# Mutating a nanobody against a DUF4351 protein

The target is a DUF4351 domain-containing protein from Frigoriglobus tundricola.

Target sequence: MTMEDSTTYQEIFEKGVQMGLEKRMAQENRQLYQKVLLRQGTKRFGDPTPEIAAALEQITDLNRLDHLAERMLDATGWEDLLRSE

Starting nanobody, numbered sequentially rather than by an antibody scheme: QVQLVESGGGSVQAGGSLRLSCAASGRLSIGAALAWFRQAPGKERENVAVIMWAGGSTYYAESVKGRFTISRDNAKNTVYLQMNSLKPEDTAVYYCAARRVLEGGIYNPNYYEYWGQGTQVTVSS

The predicted pose of the binder on its target:
Amino acid sequence: MTMEDSTTYQEIFEKGVQMGLEKRMAQENRQLYQKVLLRQGTKRFGDPTPEIAAALEQITDLNRLDHLAERMLDATGWEDLLRSE
Amino acid sequence: QVQLVESGGGSVQAGGSLRLSCAASGRLSIGAALAWFRQAPGKERENVAVIMWAGGSTYYAESVKGRFTISRDNAKNTVYLQMNSLKPEDTAVYYCAARRVLEGGIYNPNYYEYWGQGTQVTVSS
Repeated sequence: MTMEDSTTYQEIFEKGVQMGLEKRMAQENRQLYQKVLLRQGTKRFGDPTPEIAAALEQITDLNRLDHLAERMLDATGWEDLLRSE
Repeated sequence: QVQLVESGGGSVQAGGSLRLSCAASGRLSIGAALAWFRQAPGKERENVAVIMWAGGSTYYAESVKGRFTISRDNAKNTVYLQMNSLKPEDTAVYYCAARRVLEGGIYNPNYYEYWGQGTQVTVSS
């Protein structure tokens, strides 16, 4: 039995739980943005090609995803939307 | 530009309950988070609870788990904090805060862009 091992384990465990929670919340946000963009774009522009669908799935930066959500109001097509930086 | 207005603060005896409301005006983004923070005299502002606006996932500080519940009503653009089993240690000014996109740092007040004026909660023994 080692008390030092037990204390160190709890510190590592707590940090891992916090990092996991934040990563899960960020993943949920990314998936929600991607779902909404796909739904709105399909309604406005029609079904994306497989290449466009794959490109959308690869965008993981939340600030870029939020920017694309703003651009959906005035974009003229899938390619125009995804050209936004 | 989001404006936040808290209400529902007051004085109660230990063991009592209060419900805080935070009405938001303006548009909240898909990825937004709203949170409650509190600040007791002489202490730093600390996170109490967080809710993802669209997804509804929640987070709670360890000191309030099982006693406090954060919830939202998207139609009214409002977030609530139900506080049960209140203790004198819960005495603080409670602030509603919002951030445009949640991607990390959920406990850190520096990542929240919009803040209400605060509402006092006082719990007497």

The structures and binding outcomes here are all computer predictions, with nothing measured in the lab.

Step 1. V101Q is predicted to weaken binding. The binder's V101, in CDR3, rests against the target's L62 and D66. Glutamine keeps that packing and adds a hydrogen bond to target Y33, while binder Y59 picks up target M25. But the binder's R100 loses its hydrogen bond to target N63, and its L102 loses a backbone bond to target N29. The longer, polar side chain may unsettle its neighbors. The starting design remains the baseline.

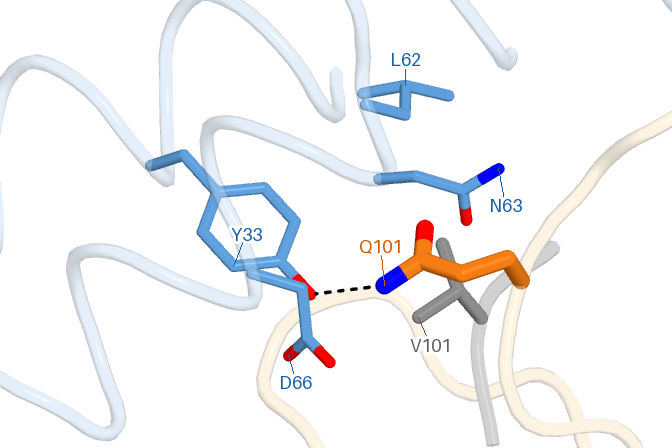
V101Q, with the old side chain in gray, the new one in orange, and target residues Y33, L62, N63 and D66 in blue. Dashes in these pictures mark polar contacts in a single prediction; a bond that most other predictions lack is treated as absent in the text.

Step 2. After G104A, the modelled interface is plausibly as stable as before. This CDR3 glycine only grazes the target's E22, and so does alanine. The extra methyl group seems to fit without finding anything useful to do, and the baseline keeps glycine.

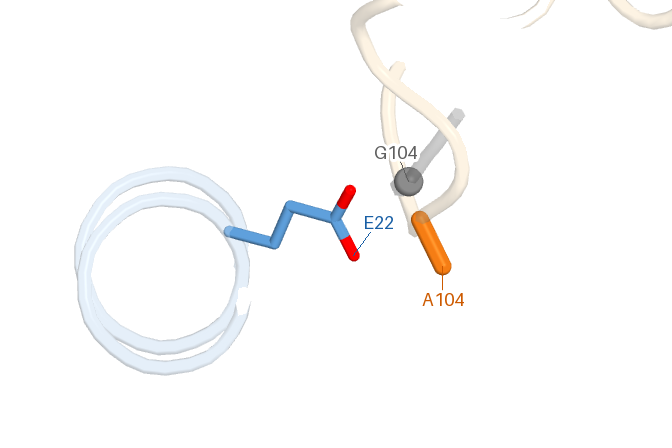
G104A beside target residue E22.

Step 3. In this model, M52L appears to leave the binder no better or worse at binding the target. M52, in CDR2, lies against the target's M25 and N29, and leucine adds a contact with E28. One hydrophobic side chain replaces another, and neither can hydrogen bond well with those polar target residues. The mutation is not kept.

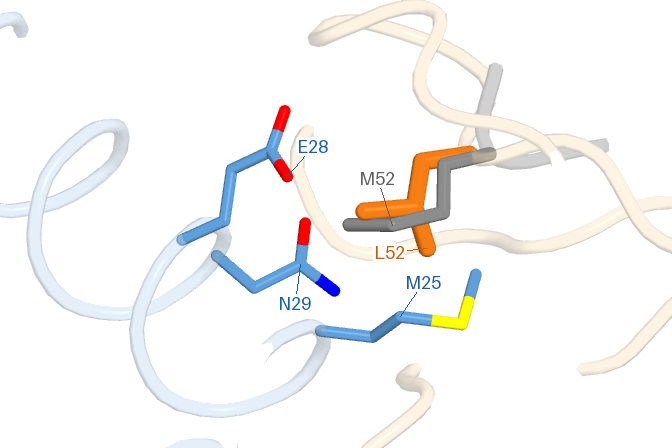
M52L with target residues M25, E28 and N29.

Step 4. Put simply, V101I+I106M is predicted to make this binder stick more tightly. In CDR3, I101 keeps valine's packing against the target's L62 and D66 and also reaches N63. M106 keeps isoleucine's contacts with target E22 and M25, extends to L21, and gains a backbone hydrogen bond to E22. Both side chains stay hydrophobic and may fill their spaces better, but since they arrive together, neither can take the credit alone. The pair enters the baseline.

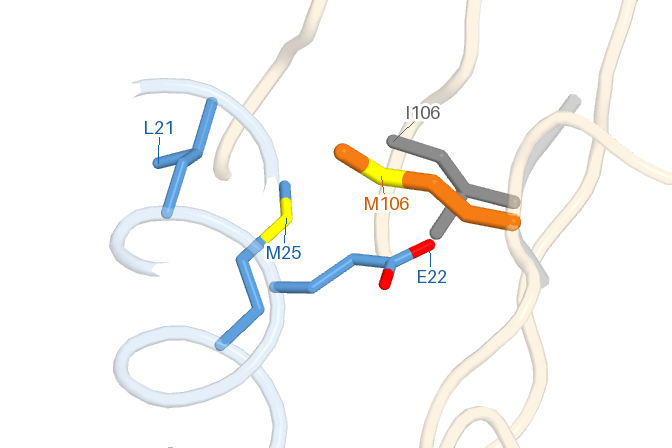
I106M with target residues L21, E22 and M25.

Step 5. Going by the model, my guess is that G105A leaves binding unchanged. This CDR3 position hydrogen bonds to the target's E22 through its backbone, which alanine does just as glycine did. The methyl group adds no contact, and G105 stays.

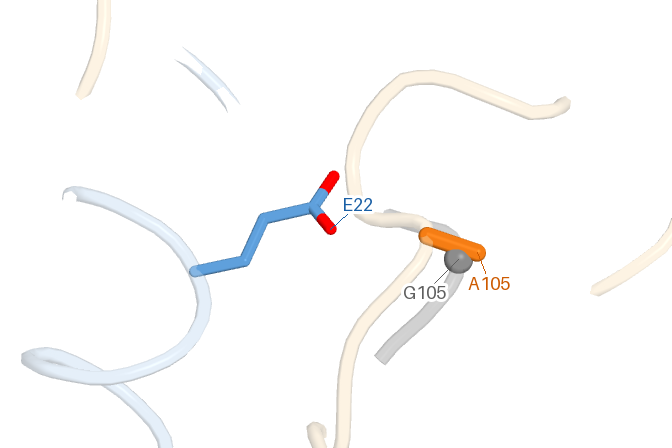
G105A beside target residue E22.

Step 6. Applied to the baseline, G31E strongly disfavors predicted binding. G31, in CDR1, makes backbone hydrogen bonds to the target's N29 and Y33. With glutamate, the model cannot place the binder reliably, so there are no new contacts to interpret. A likely explanation is that such a close backbone approach leaves little room for a long, charged side chain. Glycine is retained.

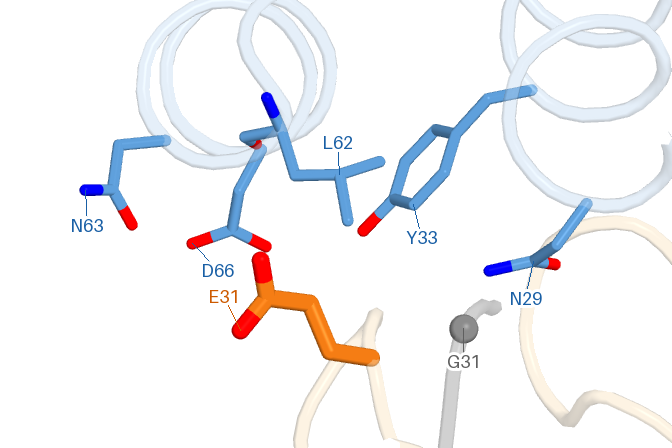
G31E with target residues N29, Y33, L62, N63 and D66.

Step 7. L102G has essentially no effect on predicted binding. Removing this CDR3 side chain gives up its packing on the target's M25, but the backbone bond to N29 survives. Elsewhere, binder Y59 gains a hydrogen bond to target E28, and binder I30 slips off target V36. Either the changes offset each other or the leucine contributes little. The baseline keeps L102.

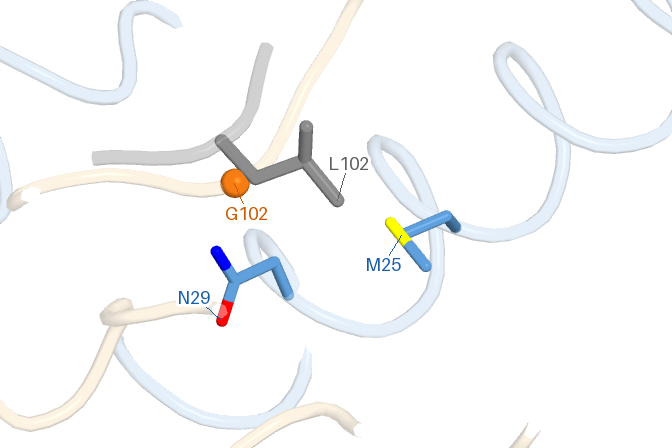
L102G with target residues M25 and N29.

Step 8. The modelled interface after M52N is plausibly more stable. Where methionine only packed, asparagine still touches the target's M25 and also hydrogen bonds to its backbone and to E28 and N29. Nearby, binder S57 gains packing on M25 and a backbone bond to E28, though binder M106 loses touch with M25. A compact amide can both donate and accept hydrogen bonds, which seems to suit this polar stretch of helix better than methionine or leucine. N52 joins the baseline.

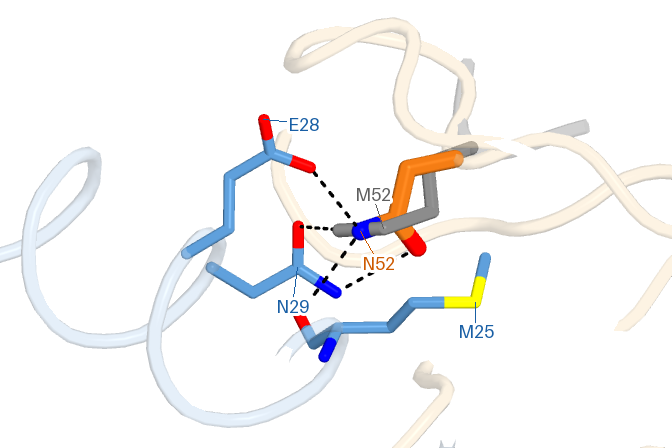
M52N with target residues M25, E28 and N29.

Step 9. In this model, R100Y appears to leave the binder worse at binding the target. R100, in CDR3, forms a salt bridge with the target's D66 and a hydrogen bond to N63. Tyrosine packs on D66 and hydrogen bonds to it and to E70, but gives up the salt bridge and the N63 bond. A neutral ring is probably a poor substitute for a positive charge beside these acidic residues, so R100 stays.

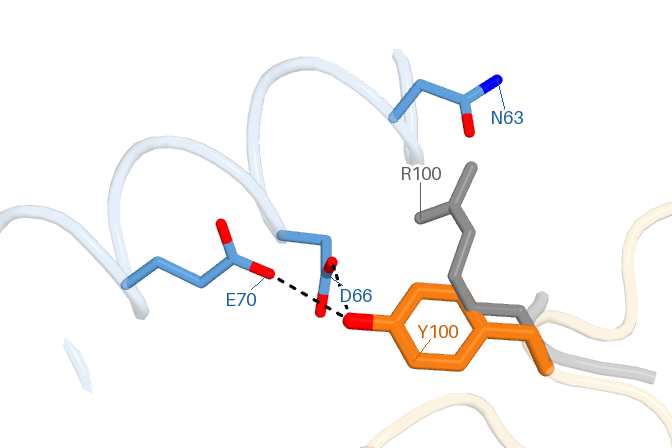
R100Y with target residues N63, D66 and E70.

Step 10. G55F is expected to make this binder stick much less tightly. The CDR2 glycine just brushes the target's E28 and L32. Phenylalanine packs on E28 and binder M106 regains target M25, but binder N52 loses its contacts with M25 and its hydrogen bond to E28. The ring may be pushing the loop out of position. The mutation is dropped.

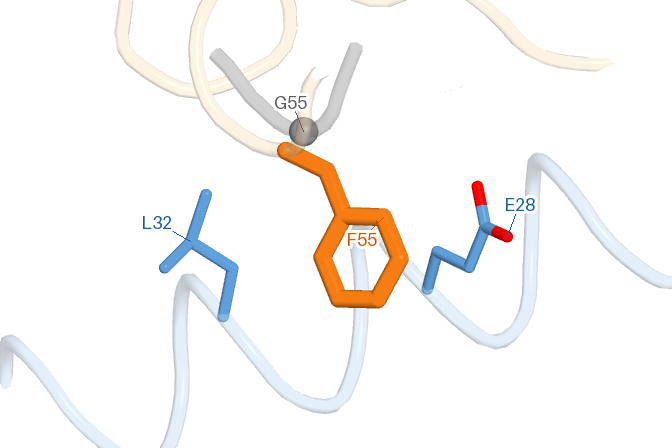
G55F with target residues E28 and L32.

Step 11. My reading of the prediction is that I30S greatly weakens binding. I30, in CDR1, covers a hydrophobic patch formed by the target's L32, Y33 and V36, while serine reaches only Y33. Binder M106 regains target M25, but N52 loses its bond to the M25 backbone and binder S57 its backbone bond to target E28. Isoleucine looks like an anchor that also helps keep CDR2 seated, and it stays.

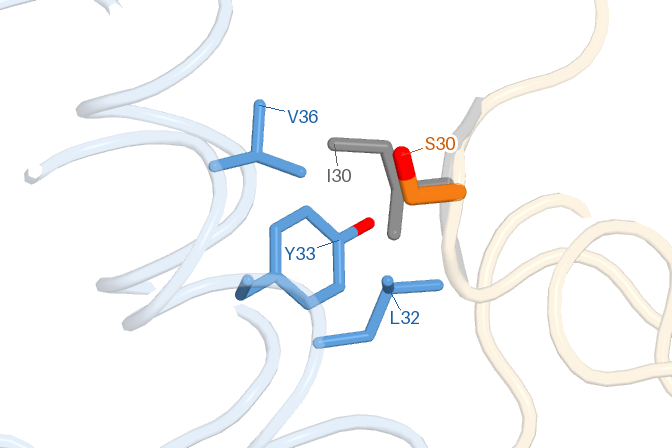
I30S with target residues L32, Y33 and V36.

Step 12. Applied to the baseline, I51V is computed to be binding-neutral. Either side chain at this CDR2 position has only a glancing contact with the target's M25, so trimming a carbon removes little from the interface. I51 is left in place.

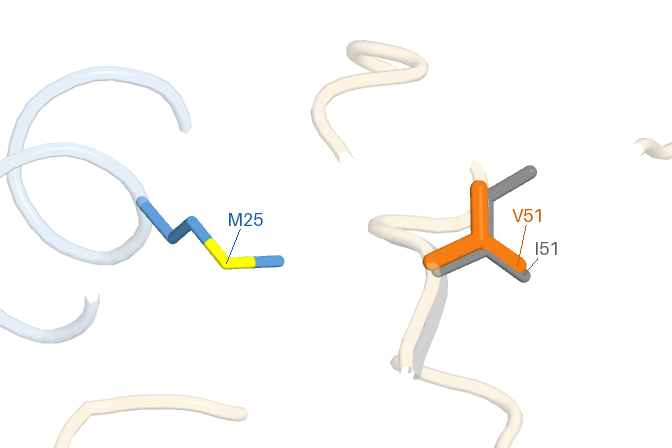
I51V near target residue M25.

Step 13. G55L+Y59W sharply weakens predicted binding. In CDR2, L55 packs on the target's E28 and L32. W59 keeps tyrosine's packing on target L21 and adds M25, but loses both the packing and the hydrogen bond at Q18. As with G55F, binder M106 regains M25 while binder N52 loses M25 and its bond to E28. That repetition casts suspicion on bulk at position 55, although the tryptophan could also contribute. Neither mutation is kept.

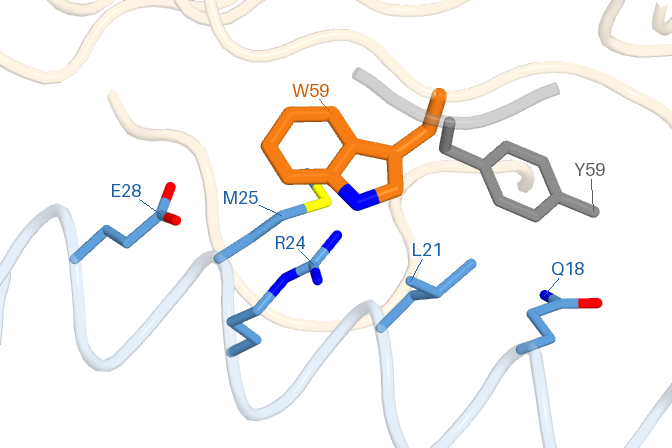
Y59W with target residues Q18, L21, R24, M25 and E28.

Step 14. After N52Y, the modelled interface is plausibly far less stable. Tyrosine hydrogen bonds to the backbone of the target's M25 and A26 and packs on M25 and N29, but lacks asparagine's bonds to E28 and N29. Binder M106 regains M25, while binder S57 loses its M25 packing and its backbone bond to E28. Methionine and leucine also lacked asparagine's bonds, so the large drop may additionally reflect a rigid ring crowding the site. N52 stays.

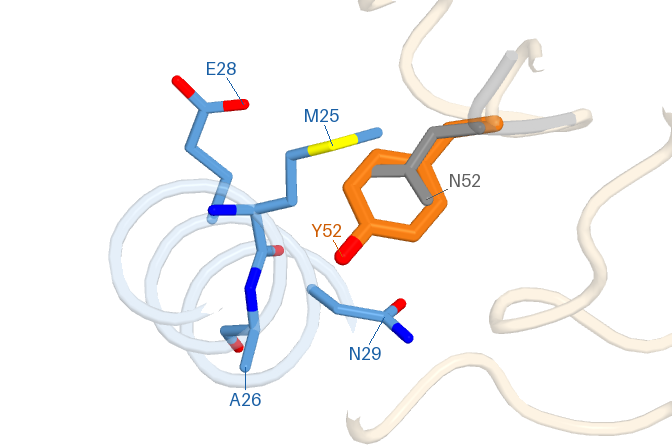
N52Y with target residues M25, A26, E28 and N29.

Step 15. In this model, Y107F appears to leave the binder worse at binding. Both rings pack on the target's Q18 from CDR3. The losses show up in CDR2, where binder N52 gives up its bonds to the target's M25 backbone and E28, and binder S57 its backbone bond to E28. The contacts do not explain why removing a hydroxyl has this distant effect. The baseline is unchanged.

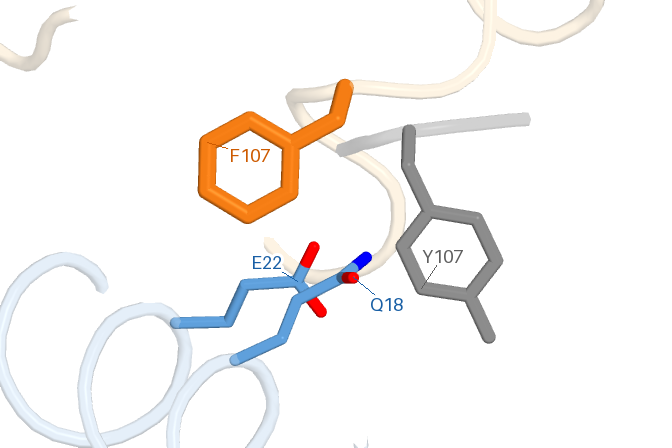
Y107F with target residues Q18 and E22.

Step 16. Put simply, Y107Q should make this binder stick about as it did before, according to the model. Glutamine keeps the packing on the target's Q18 and adds a hydrogen bond to it, while binder S57 loses contact with target M25. The aromatic ring seems dispensable, but the new bond brings no net gain, and the mutation is not adopted.

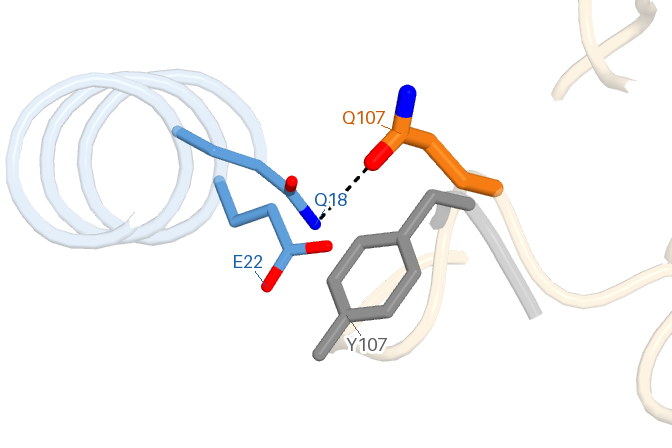
Y107Q with target residues Q18 and E22.

Step 17. From the prediction, my guess is that Y59F leaves binding unchanged. Phenylalanine loses the hydrogen bond and packing at the target's Q18 but still rests on L21. This suggests that the Q18 contacts add little at this CDR2 position. The baseline keeps tyrosine.

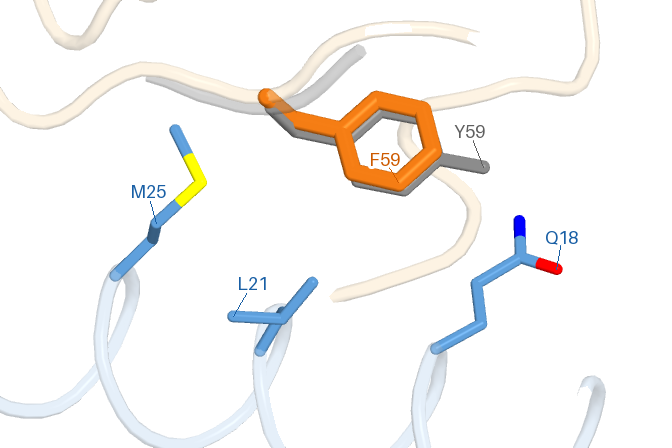
Y59F with target residues Q18, L21 and M25.

Step 18. Applied to the baseline, Y107V favors predicted binding. Valine packs on the target's Q18 as tyrosine did, and the neighboring binder residue M106 now reaches Q18 too, while binder S57 loses its packing on target M25. A shorter side chain may give M106 room to settle against the helix, which the larger tyrosine, phenylalanine and glutamine do not. V107 enters the baseline.

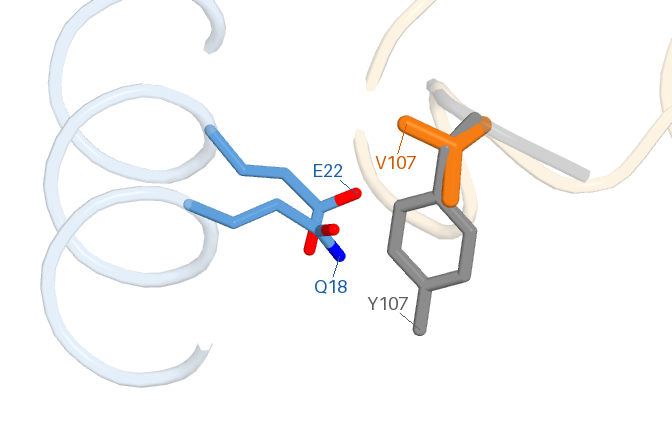
Y107V with target residues Q18 and E22.

The best design overall carries M52N+V101I+I106M+Y107V. It is predicted to bind far better than the starting nanobody, and its interface is modelled with confidence.

Final sequence: QVQLVESGGGSVQAGGSLRLSCAASGRLSIGAALAWFRQAPGKERENVAVINWAGGSTYYAESVKGRFTISRDNAKNTVYLQMNSLKPEDTAVYYCAARRILEGGMVNPNYYEYWGQGTQVTVSS

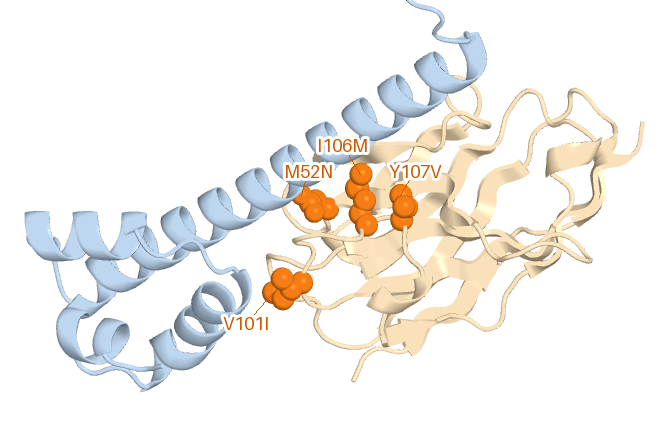
The final complex, with the target in pale blue, the binder in pale orange, and side chains that differ from the start as orange spheres.

So what does this target want? The predictions favor a binder that combines hydrophobic packing with well-placed polar groups along a mostly helical surface. In CDR1, that means a substantial hydrophobic side chain at 30 against the target's L32, Y33 and V36, and glycine at 31, whose backbone meets N29 and Y33. In CDR2, they favor a compact asparagine at 52 bonding to the target's M25 backbone, E28 and N29, supported by binder S57, with glycine at 55. Tyrosine and phenylalanine serve equally at 59, over target L21.

In CDR3, the predictions favor a positive charge at 100 facing the target's D66, and a short hydrophobic residue at 107 beside Q18. Isoleucine at 101, on target L62 and D66, and methionine at 106, along Q18, L21 and E22, are favored as a pair. Binder positions 51, 102, 104 and 105 tolerate the substitutions tried without benefiting from them.

The changes to avoid, in these predictions, are glutamate at 31, serine at 30, bulk at 55, tyrosine at 52 or 100, glutamine at 101 and phenylalanine at 107. Several of these make new contacts of their own while costing the binder established ones, particularly around position 52, so each mutation is best judged across the whole interface.